Mutations in a minibinder against a Rhizobium HotDog domain protein

The target was the HotDog ACOT-type domain-containing protein from an unclassified Rhizobium.

Target sequence: MECSDIPTGATNCLFAEMIFPEQANHYGTLYGAKGLEMMGRAAFVAASRFARQPVVMAATDSVRFRKPVPIGSLLEFTAVVTRCGHASMTVLVEATMENLTSGRRHQAMTGRFEMVAVNEHGRPAPLQNNCHVEILEETHS

Starting binder, an 80-residue minibinder: MLTAEQLINIAEYAIDKGKSPVPVLVIQHIAGGGLVSKEIVEELLKRMTPEQKEKFREEFRQEAEQDELFREIYKEVFES

Predicted complex (target, then binder):
């Protein structure tokens, strides 16, 4: 019997990072590219756990940088696989900024990441898990 | 770590889906692999329509404003 549900806890990612000066631009806020890379790591972990196969980030969609993230902020990342196809997974990543003194929290950035299971050549390989996103990917033609 | 062939194949997947390959290049560069180069960018351009090239150039230029490697490649590929 194979796992047939959308996993809870086992396929998500939760980690947090403090933002240091070397990660920030001239204005003292996190570089967009560094934020994208951090989100990509969260998506990689979630997709790796979901697939238990080699995966890569192949594309992004709907990446939003909603608020600048100052040096010294805590940035919490959550990533969840929300949909999968033959070789692909859509991972929703959210990053929440917390001011450590005030405890105030804001959604800092979000994005959808297309993660793809790959063979040794970097080309798509079929997901070998029991993905049940039947209605979302009902077309197999 | 990826090979140049693997990076090209991954970026080509994005291009074929009508998506930008720039995020793939950014993430690979920030991860420290050292694989992003003028040669890779030139190879990807061969796989793009004129419309895709124009969008790619602008997106790449935006990254070049924030990153020395992308700036050097932009200068070499698009300004010379």
């Amino acid at each position: 019997m194979e796992c047939s549900d959308i996993p809870t806890g086992a396929t998500n990612c939760l980690f947090a990072e403090m933002i240091f000066p070397e990660q920030a631009n001239h204005y003292g806020t996190l570089y967009g590219a560094k934020g994208l890379e951090m989100m990509g790591r969260a998506a990689f972990v979630a997709a790796s756990r979901f697939a238990r196969q080699p995966v890569v980030m192949a594309a992004t969609d709907s990446v939003r940088f909603r608020k600048p993230v100052p040096i010294g902020s805590l940035l919490e990342f959550t990533a969840v696989v929300t949909r999968c196809g033959h070789a692909s997974m859509t991972v929703l990543v959210e990053a929440t900024m917390e001011n450590l003194t005030s405890g105030r929290r804001h959604q800092a950035m979000t994005g959808r990441f297309e993660m793809v299971a790959v063979n040794e050549h970097g080309r798509p390989a079929p997901l070998q898990n029991n993905c049940h996103v039947e209605i979302l990917e009902e077309t197999h033609s | 770590m990826l090979t140049a062939e693997q990076l090209i194949n991954i970026a080509e997947y994005a291009i074929d889906k009508g998506k930008s390959p720039v995020p793939v290049l950014v993430i690979q560069h920030i991860a420290g692999g050292g694989l992003v180069s003028k040669e890779i960018v030139e190879e990807l351009l061969k796989r793009m329509t004129p419309e895709q090239k124009e969008k790619f150039r602008e997106e790449f230029r935006q990254e070049a404003e924030q990153d020395e490697l992308f700036r050097e490649i932009y200068k070499e590929v698009f300004e010379s």

Every structure and binding outcome described here came from computation, and none was measured.

The first round made the mutation A31S in the binder's second helix, where the alanine only grazed the target's E37. With A31S, the predicted affinity of the binder for the target rose, and the variant became the parent sequence, the best design so far and the basis for the next mutation. The serine touched E37 just as lightly. A hydroxyl may suit an acidic neighbor better than a methyl group does, but the contacts did not explain the gain.

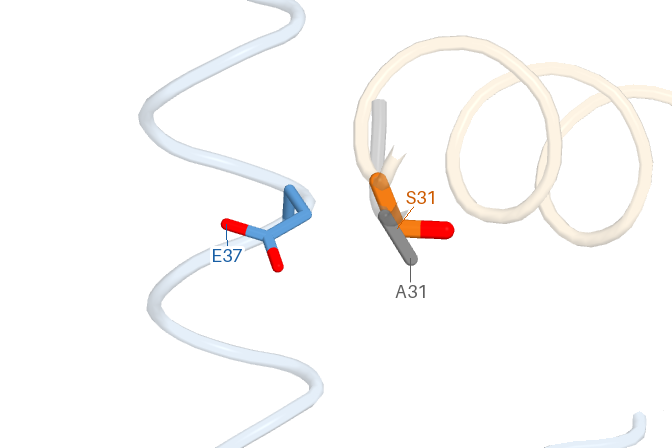
A31S beside the target's E37, with the old side chain in gray, the new one in orange and target residues in blue. These views use one predicted model apiece and draw its polar contacts as dashes; the description keeps to bonds found in a majority of the models.

Round two tried Y13H in the binder's first helix. The tyrosine lay against the target's A58, E114, V116 and P124 and formed a hydrogen bond with E114. According to the prediction, Y13H made the binder much worse at holding the target, and it was dropped. No reliable bound arrangement emerged. Histidine is shorter and more polar than tyrosine, so it probably could not both cover the nonpolar patch and reach the glutamate.

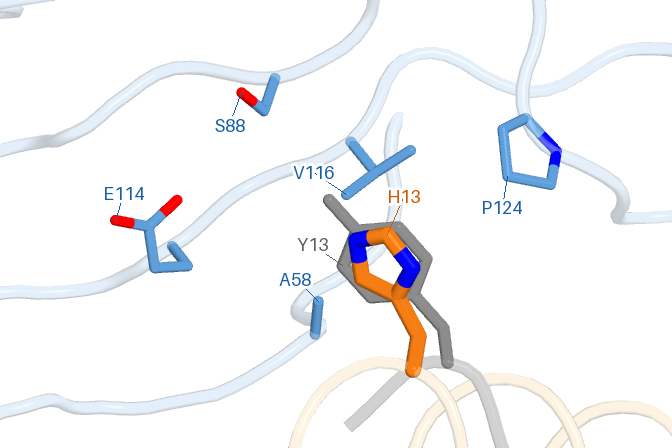
Y13H with the target's A58, S88, E114, V116 and P124.

Round three introduced E5P near the start of the same helix, where the glutamate brushed the target's H121. Predicted engagement of the target by the E5P variant waned sharply, and the parent sequence was retained. The binder could not be placed with confidence. The loss of so faint a contact hardly accounted for this. Proline, which lacks a backbone amide hydrogen, may instead have disturbed the helix next to the binder's Q6 and N9, both hydrogen-bonded to the target's loop at E120 to R123.

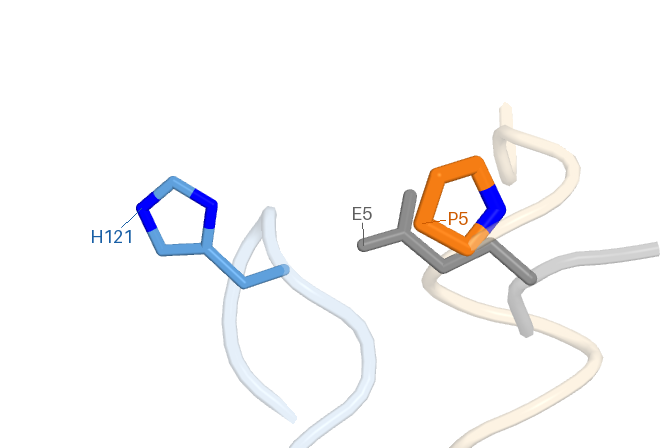
E5P beside the target's H121.

Round four tested K19Q in the loop between the binder's first two helices. The lysine rested on the target's A59 and formed a salt bridge with its D61. Taken alone, the K19Q variant was predicted to bind far less tightly than the parent sequence, and it was set aside. Its position on the target was uncertain. Glutamine can form hydrogen bonds but carries no charge, which suggested that this acidic part of the target favored a cation.

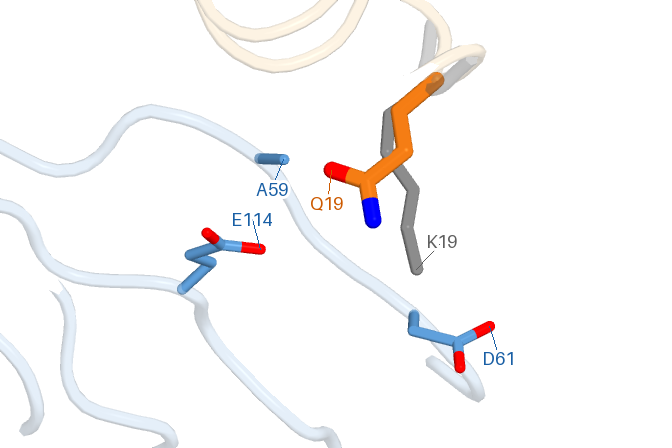
K19Q, laid onto the earlier design's pose, with the target's A59, D61 and E114.

Round five made I27Y in the second helix, where the isoleucine contacted the target's L36, E37 and M57. Where I27Y was made, the binder's computed affinity climbed, and the mutation was carried forward. The tyrosine kept E37 and M57 and exchanged L36 for G40. Glycine leaves room on a helix surface, and the flat ring plausibly filled it. The binder's K19 lost its salt bridge to the target's D61 in this model, so that particular pairing was evidently dispensable.

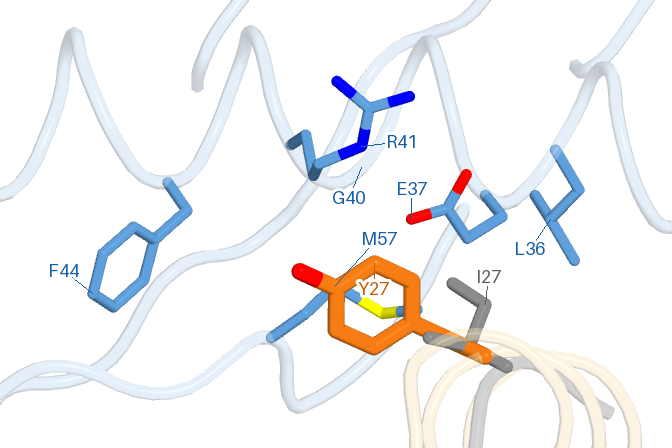
I27Y among the target's L36, E37, G40, R41, F44 and M57.

Round six combined Y13W/K17R/V26Y. The binder's Y13 held its patch around the target's E114 and V116, K17 had no lasting contact, and V26 sat against the target's A33 and L36. The predicted verdict was a severely impaired binder, and none of the mutations was kept. The complex had no dependable model. Larger rings at positions 13 and 26 may have crowded the interface, and tryptophan lacks the tyrosine hydroxyl, but the blame could not be assigned to any one change.

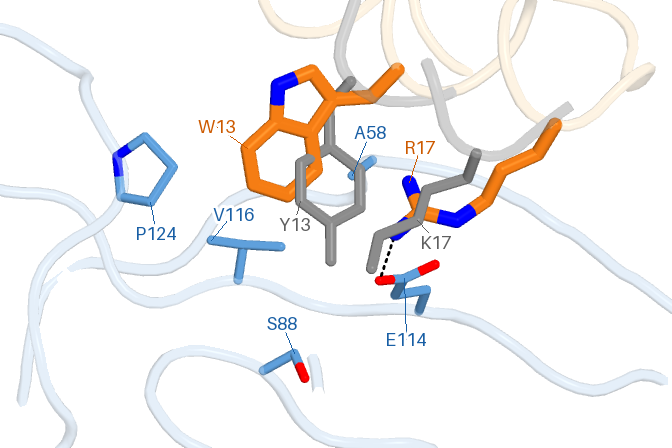
Y13W and K17R with the target's A58, S88, E114, V116 and P124.

Round seven tried K19E. In the current parent sequence, the lysine only skimmed the target's A59, T60 and E114. With K19E, predicted affinity fell steeply, and the lysine stayed. No convincing placement was found for the variant. A carboxylate here would probably be repelled by the target's D61 and E114. Together with K19Q, this suggested that the positive charge mattered even when direct contact was slight.

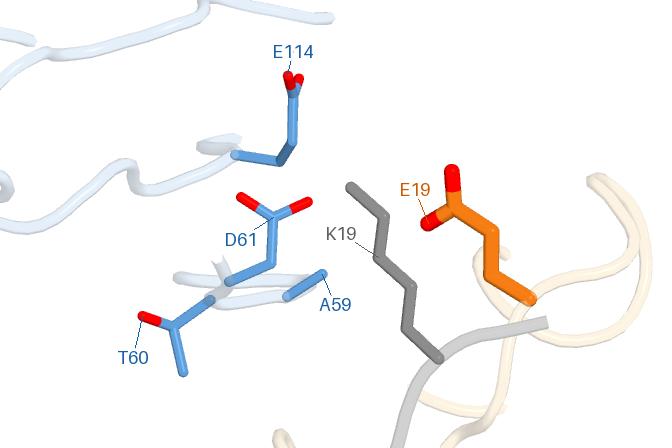
K19E near the target's A59, T60, D61 and E114.

Round eight introduced N9G in the first helix. The asparagine hydrogen-bonded to the backbone of the target's H121 and also to R123, against which it lay. The prediction made the N9G binder far worse at holding the target, and the mutation was discarded. The binding geometry was left unresolved. Glycine removes the amide side chain and also tends to loosen a helix, and either effect could have undone the grip on the target's loop.

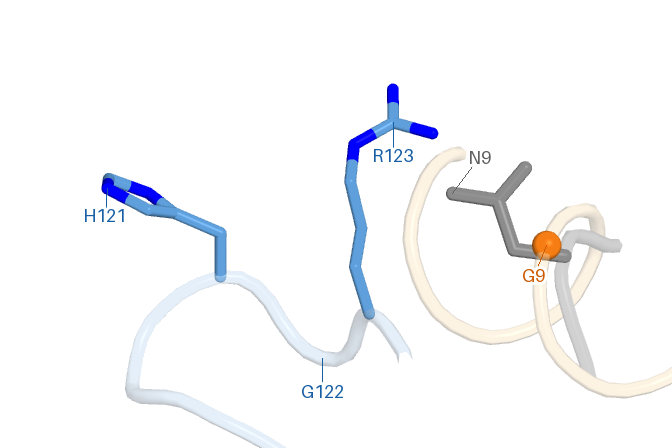
N9G with the target's H121, G122 and R123.

Round nine combined E5Y/Q6T/Y27Q. The binder's E5 lightly touched the target's H121, Q6 leaned on H121 and hydrogen-bonded to the backbone of E120, and Y27 covered the target's E37, G40 and M57. Modelled engagement of the target waned greatly, and the parent sequence stood. No trustworthy complex was obtained. Threonine may have been too short to replace Q6, and glutamine offered no ring at position 27, although the separate effects remained unknown.

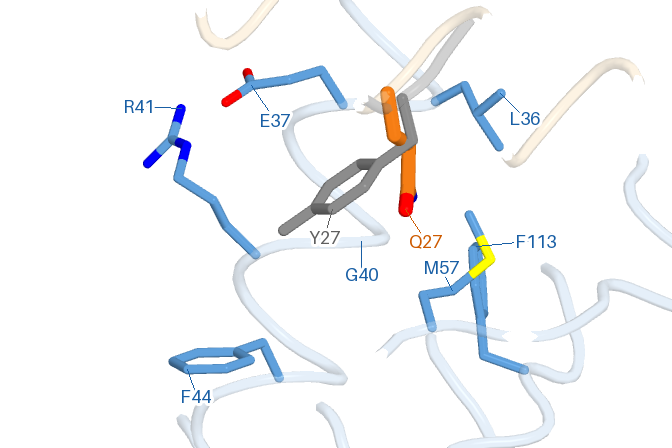
Y27Q, laid onto the earlier design's pose, with the target's L36, E37, G40, R41, F44, M57 and F113.

Round ten tested Q28Y in the second helix, where the glutamine made no persistent contact with the target. On its own, the Q28Y variant was expected to bind more tightly than the parent sequence, which it replaced. The tyrosine formed a hydrogen bond to the backbone of the target's M57, and the binder's K19 regained its salt bridge with the target's D61. The long, rigid side chain probably delivered a hydroxyl to a strand that glutamine had not steadily reached.

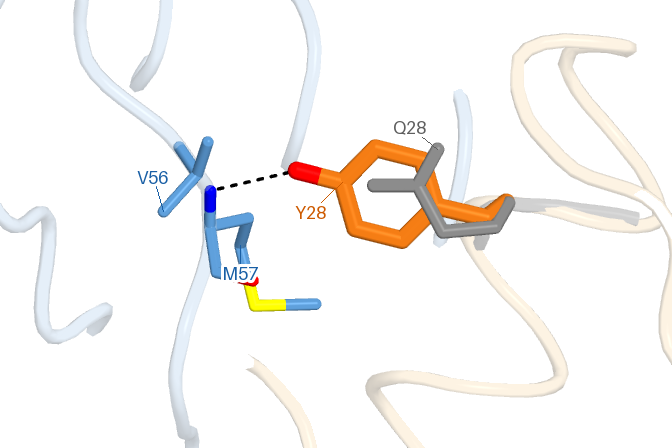
Q28Y with the target's V56 and M57.

Round eleven made P23S/Y27I/S31N, all in the second helix. The binder's P23 rested on the target's T60, Y27 on its E37, G40 and M57, and S31 on its E37. Where these mutations were made, computed affinity slipped a long way, and they were rejected. The binder had no well-defined place on the target. Restoring isoleucine reversed the gain of round five and may have contributed, but earlier designs had docked with I27, so the other mutations or the combination probably mattered too.

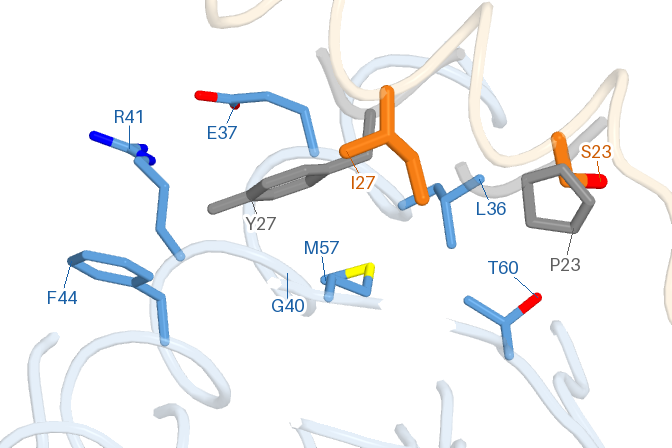
Y27I and P23S with the target's L36, E37, G40, R41, F44, M57 and T60.

Round twelve tried P23L alone, replacing the proline that sat on the target's T60. The computed verdict was a greatly impaired binder, and the proline was retained. Leucine made only glancing contact with T60. The binder's V26 also lost the target's A33 and L36, and K19 lost a salt bridge that it had formed with the target's E114 in the parent sequence. A compact, rigid proline near the start of the helix probably helped to seat the residues around it.

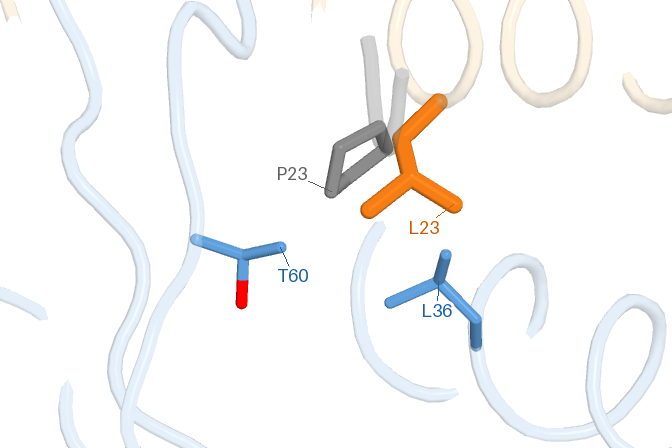
P23L with the target's L36 and T60.

Round thirteen combined P21V/E63M/Q66E. P21, in the binder's second helix, had no stable contact, while E63 and Q66, in its fourth, grazed the target's A33 and Y31 respectively. With these mutations, predicted affinity rose, and all three entered the parent sequence. M63 settled against the target's A33, whereas V21 and E66 made no steady contact. Elsewhere, the binder's E12 gained a salt bridge with the target's R123 and Y28 came to rest on M57, while K19 lost its bridge to E114. Methionine is a more natural neighbor for alanine than glutamate is, but no variant isolated its contribution.

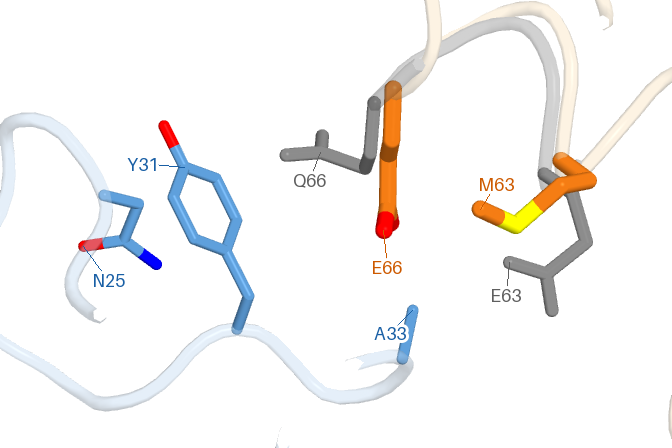
Q66E and E63M with the target's N25, Y31 and A33.

Round fourteen introduced I10S in the first helix, where the isoleucine lay on the target's V56 and A58. According to the prediction, I10S left the binder much worse at holding the target, and it was not kept. Serine touched A58 and hydrogen-bonded to the backbone of M57, but gave up V56. The binder's Q6 lost its hold on the target's E120 and H121, and N9 lost its bond to the H121 backbone. The small polar residue probably let the helix shift, at a cost that the new hydrogen bond did not repay.

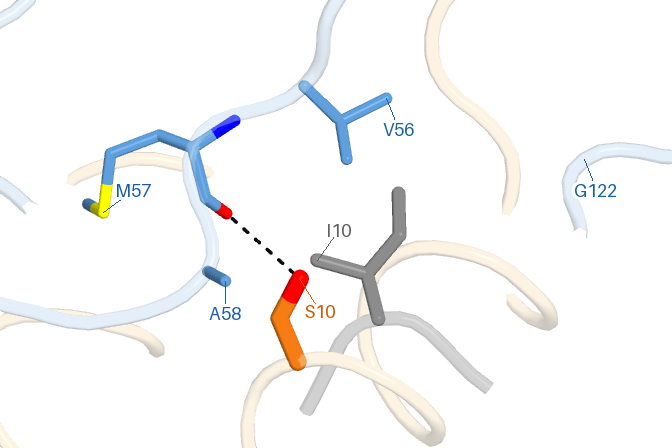
I10S with the target's V56, M57, A58 and G122.

Round fifteen replaced the same isoleucine, over the target's V56 and A58, with tryptophan. Predicted engagement by the I10W variant waned markedly, and isoleucine remained. The indole kept both contacts, extended to the target's V116, V118 and P124, and hydrogen-bonded to the backbone of G122. Yet the binder's Q6 and N9 lost the same interactions as with serine. Since a smaller and a larger residue had the same effect, isoleucine seemed to set the spacing at which the helix met the target's loop.

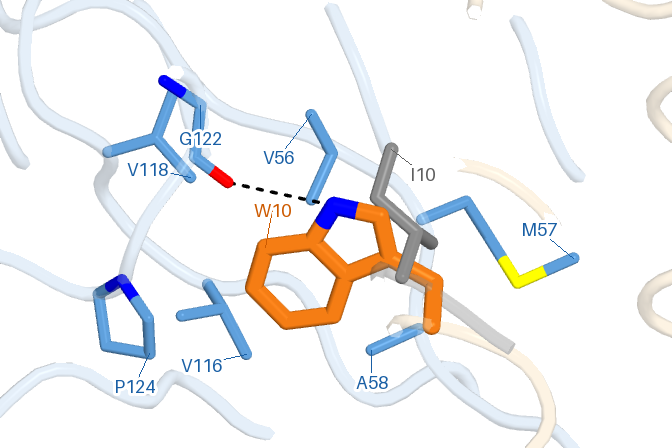
I10W with the target's V56, M57, A58, V116, V118, G122 and P124.

Round sixteen tested K19I, with the lysine once more lying on the target's A59 and paired with its D61. Taken alone, the K19I variant was predicted to bind far less tightly than the parent sequence, and it was dropped. Isoleucine preserved the contact with A59 but could not form a salt bridge. Neutral polar, acidic and hydrophobic replacements had all fared badly, which pointed to positive charge as the likely need at this position.

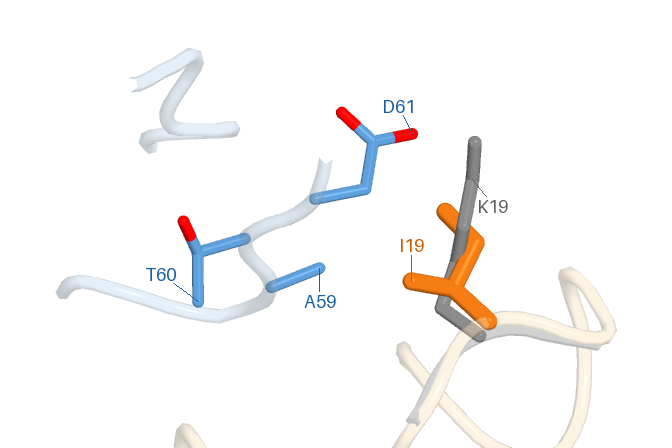
K19I with the target's A59, T60 and D61.

The best design overall was that of round thirteen, carrying P21V/I27Y/Q28Y/A31S/E63M/Q66E. Its interface was modelled with confidence, and it was predicted to bind far better than the starting binder.

Final binder sequence: MLTAEQLINIAEYAIDKGKSVVPVLVYYHISGGGLVSKEIVEELLKRMTPEQKEKFREEFRQMAEEDELFREIYKEVFES

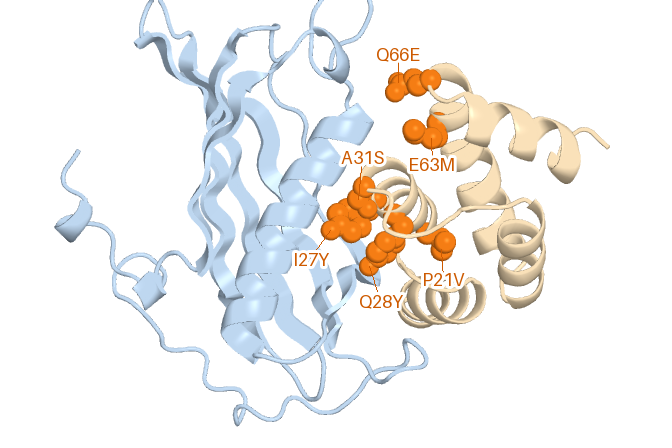
The whole final complex, with the target in pale blue, the binder in pale orange and the side chains that differ from the start as orange spheres.

For the binder's first helix, the predictions favor a medium-sized hydrophobic residue, I10, over the target's V56 and A58, and a tyrosine, Y13, that covers V116 and P124 while bonding to E114. The amides of Q6 and N9 hold the backbone of the target's E120 and H121, and the acidic E12 pairs with its R123. In the following binder loop, the predictions favor a positive K19 near the target's D61 and E114.

For the second helix, they favor a compact P23 on the target's T60, tyrosine at 27 across its E37, G40 and M57, tyrosine at 28 reaching the M57 backbone, and serine at 31 beside E37. The binder's hydrophobic V26, I30 and M63 gather around the target's A33, although none was tested alone. The predictions argue against proline at binder position 5, glycine at 9, histidine at 13, leucine at 23, loss of the positive charge at 19, and a much smaller or larger residue at 10, where new contacts came at the expense of the hydrogen bonds from Q6 and N9 to the backbone of the target's loop.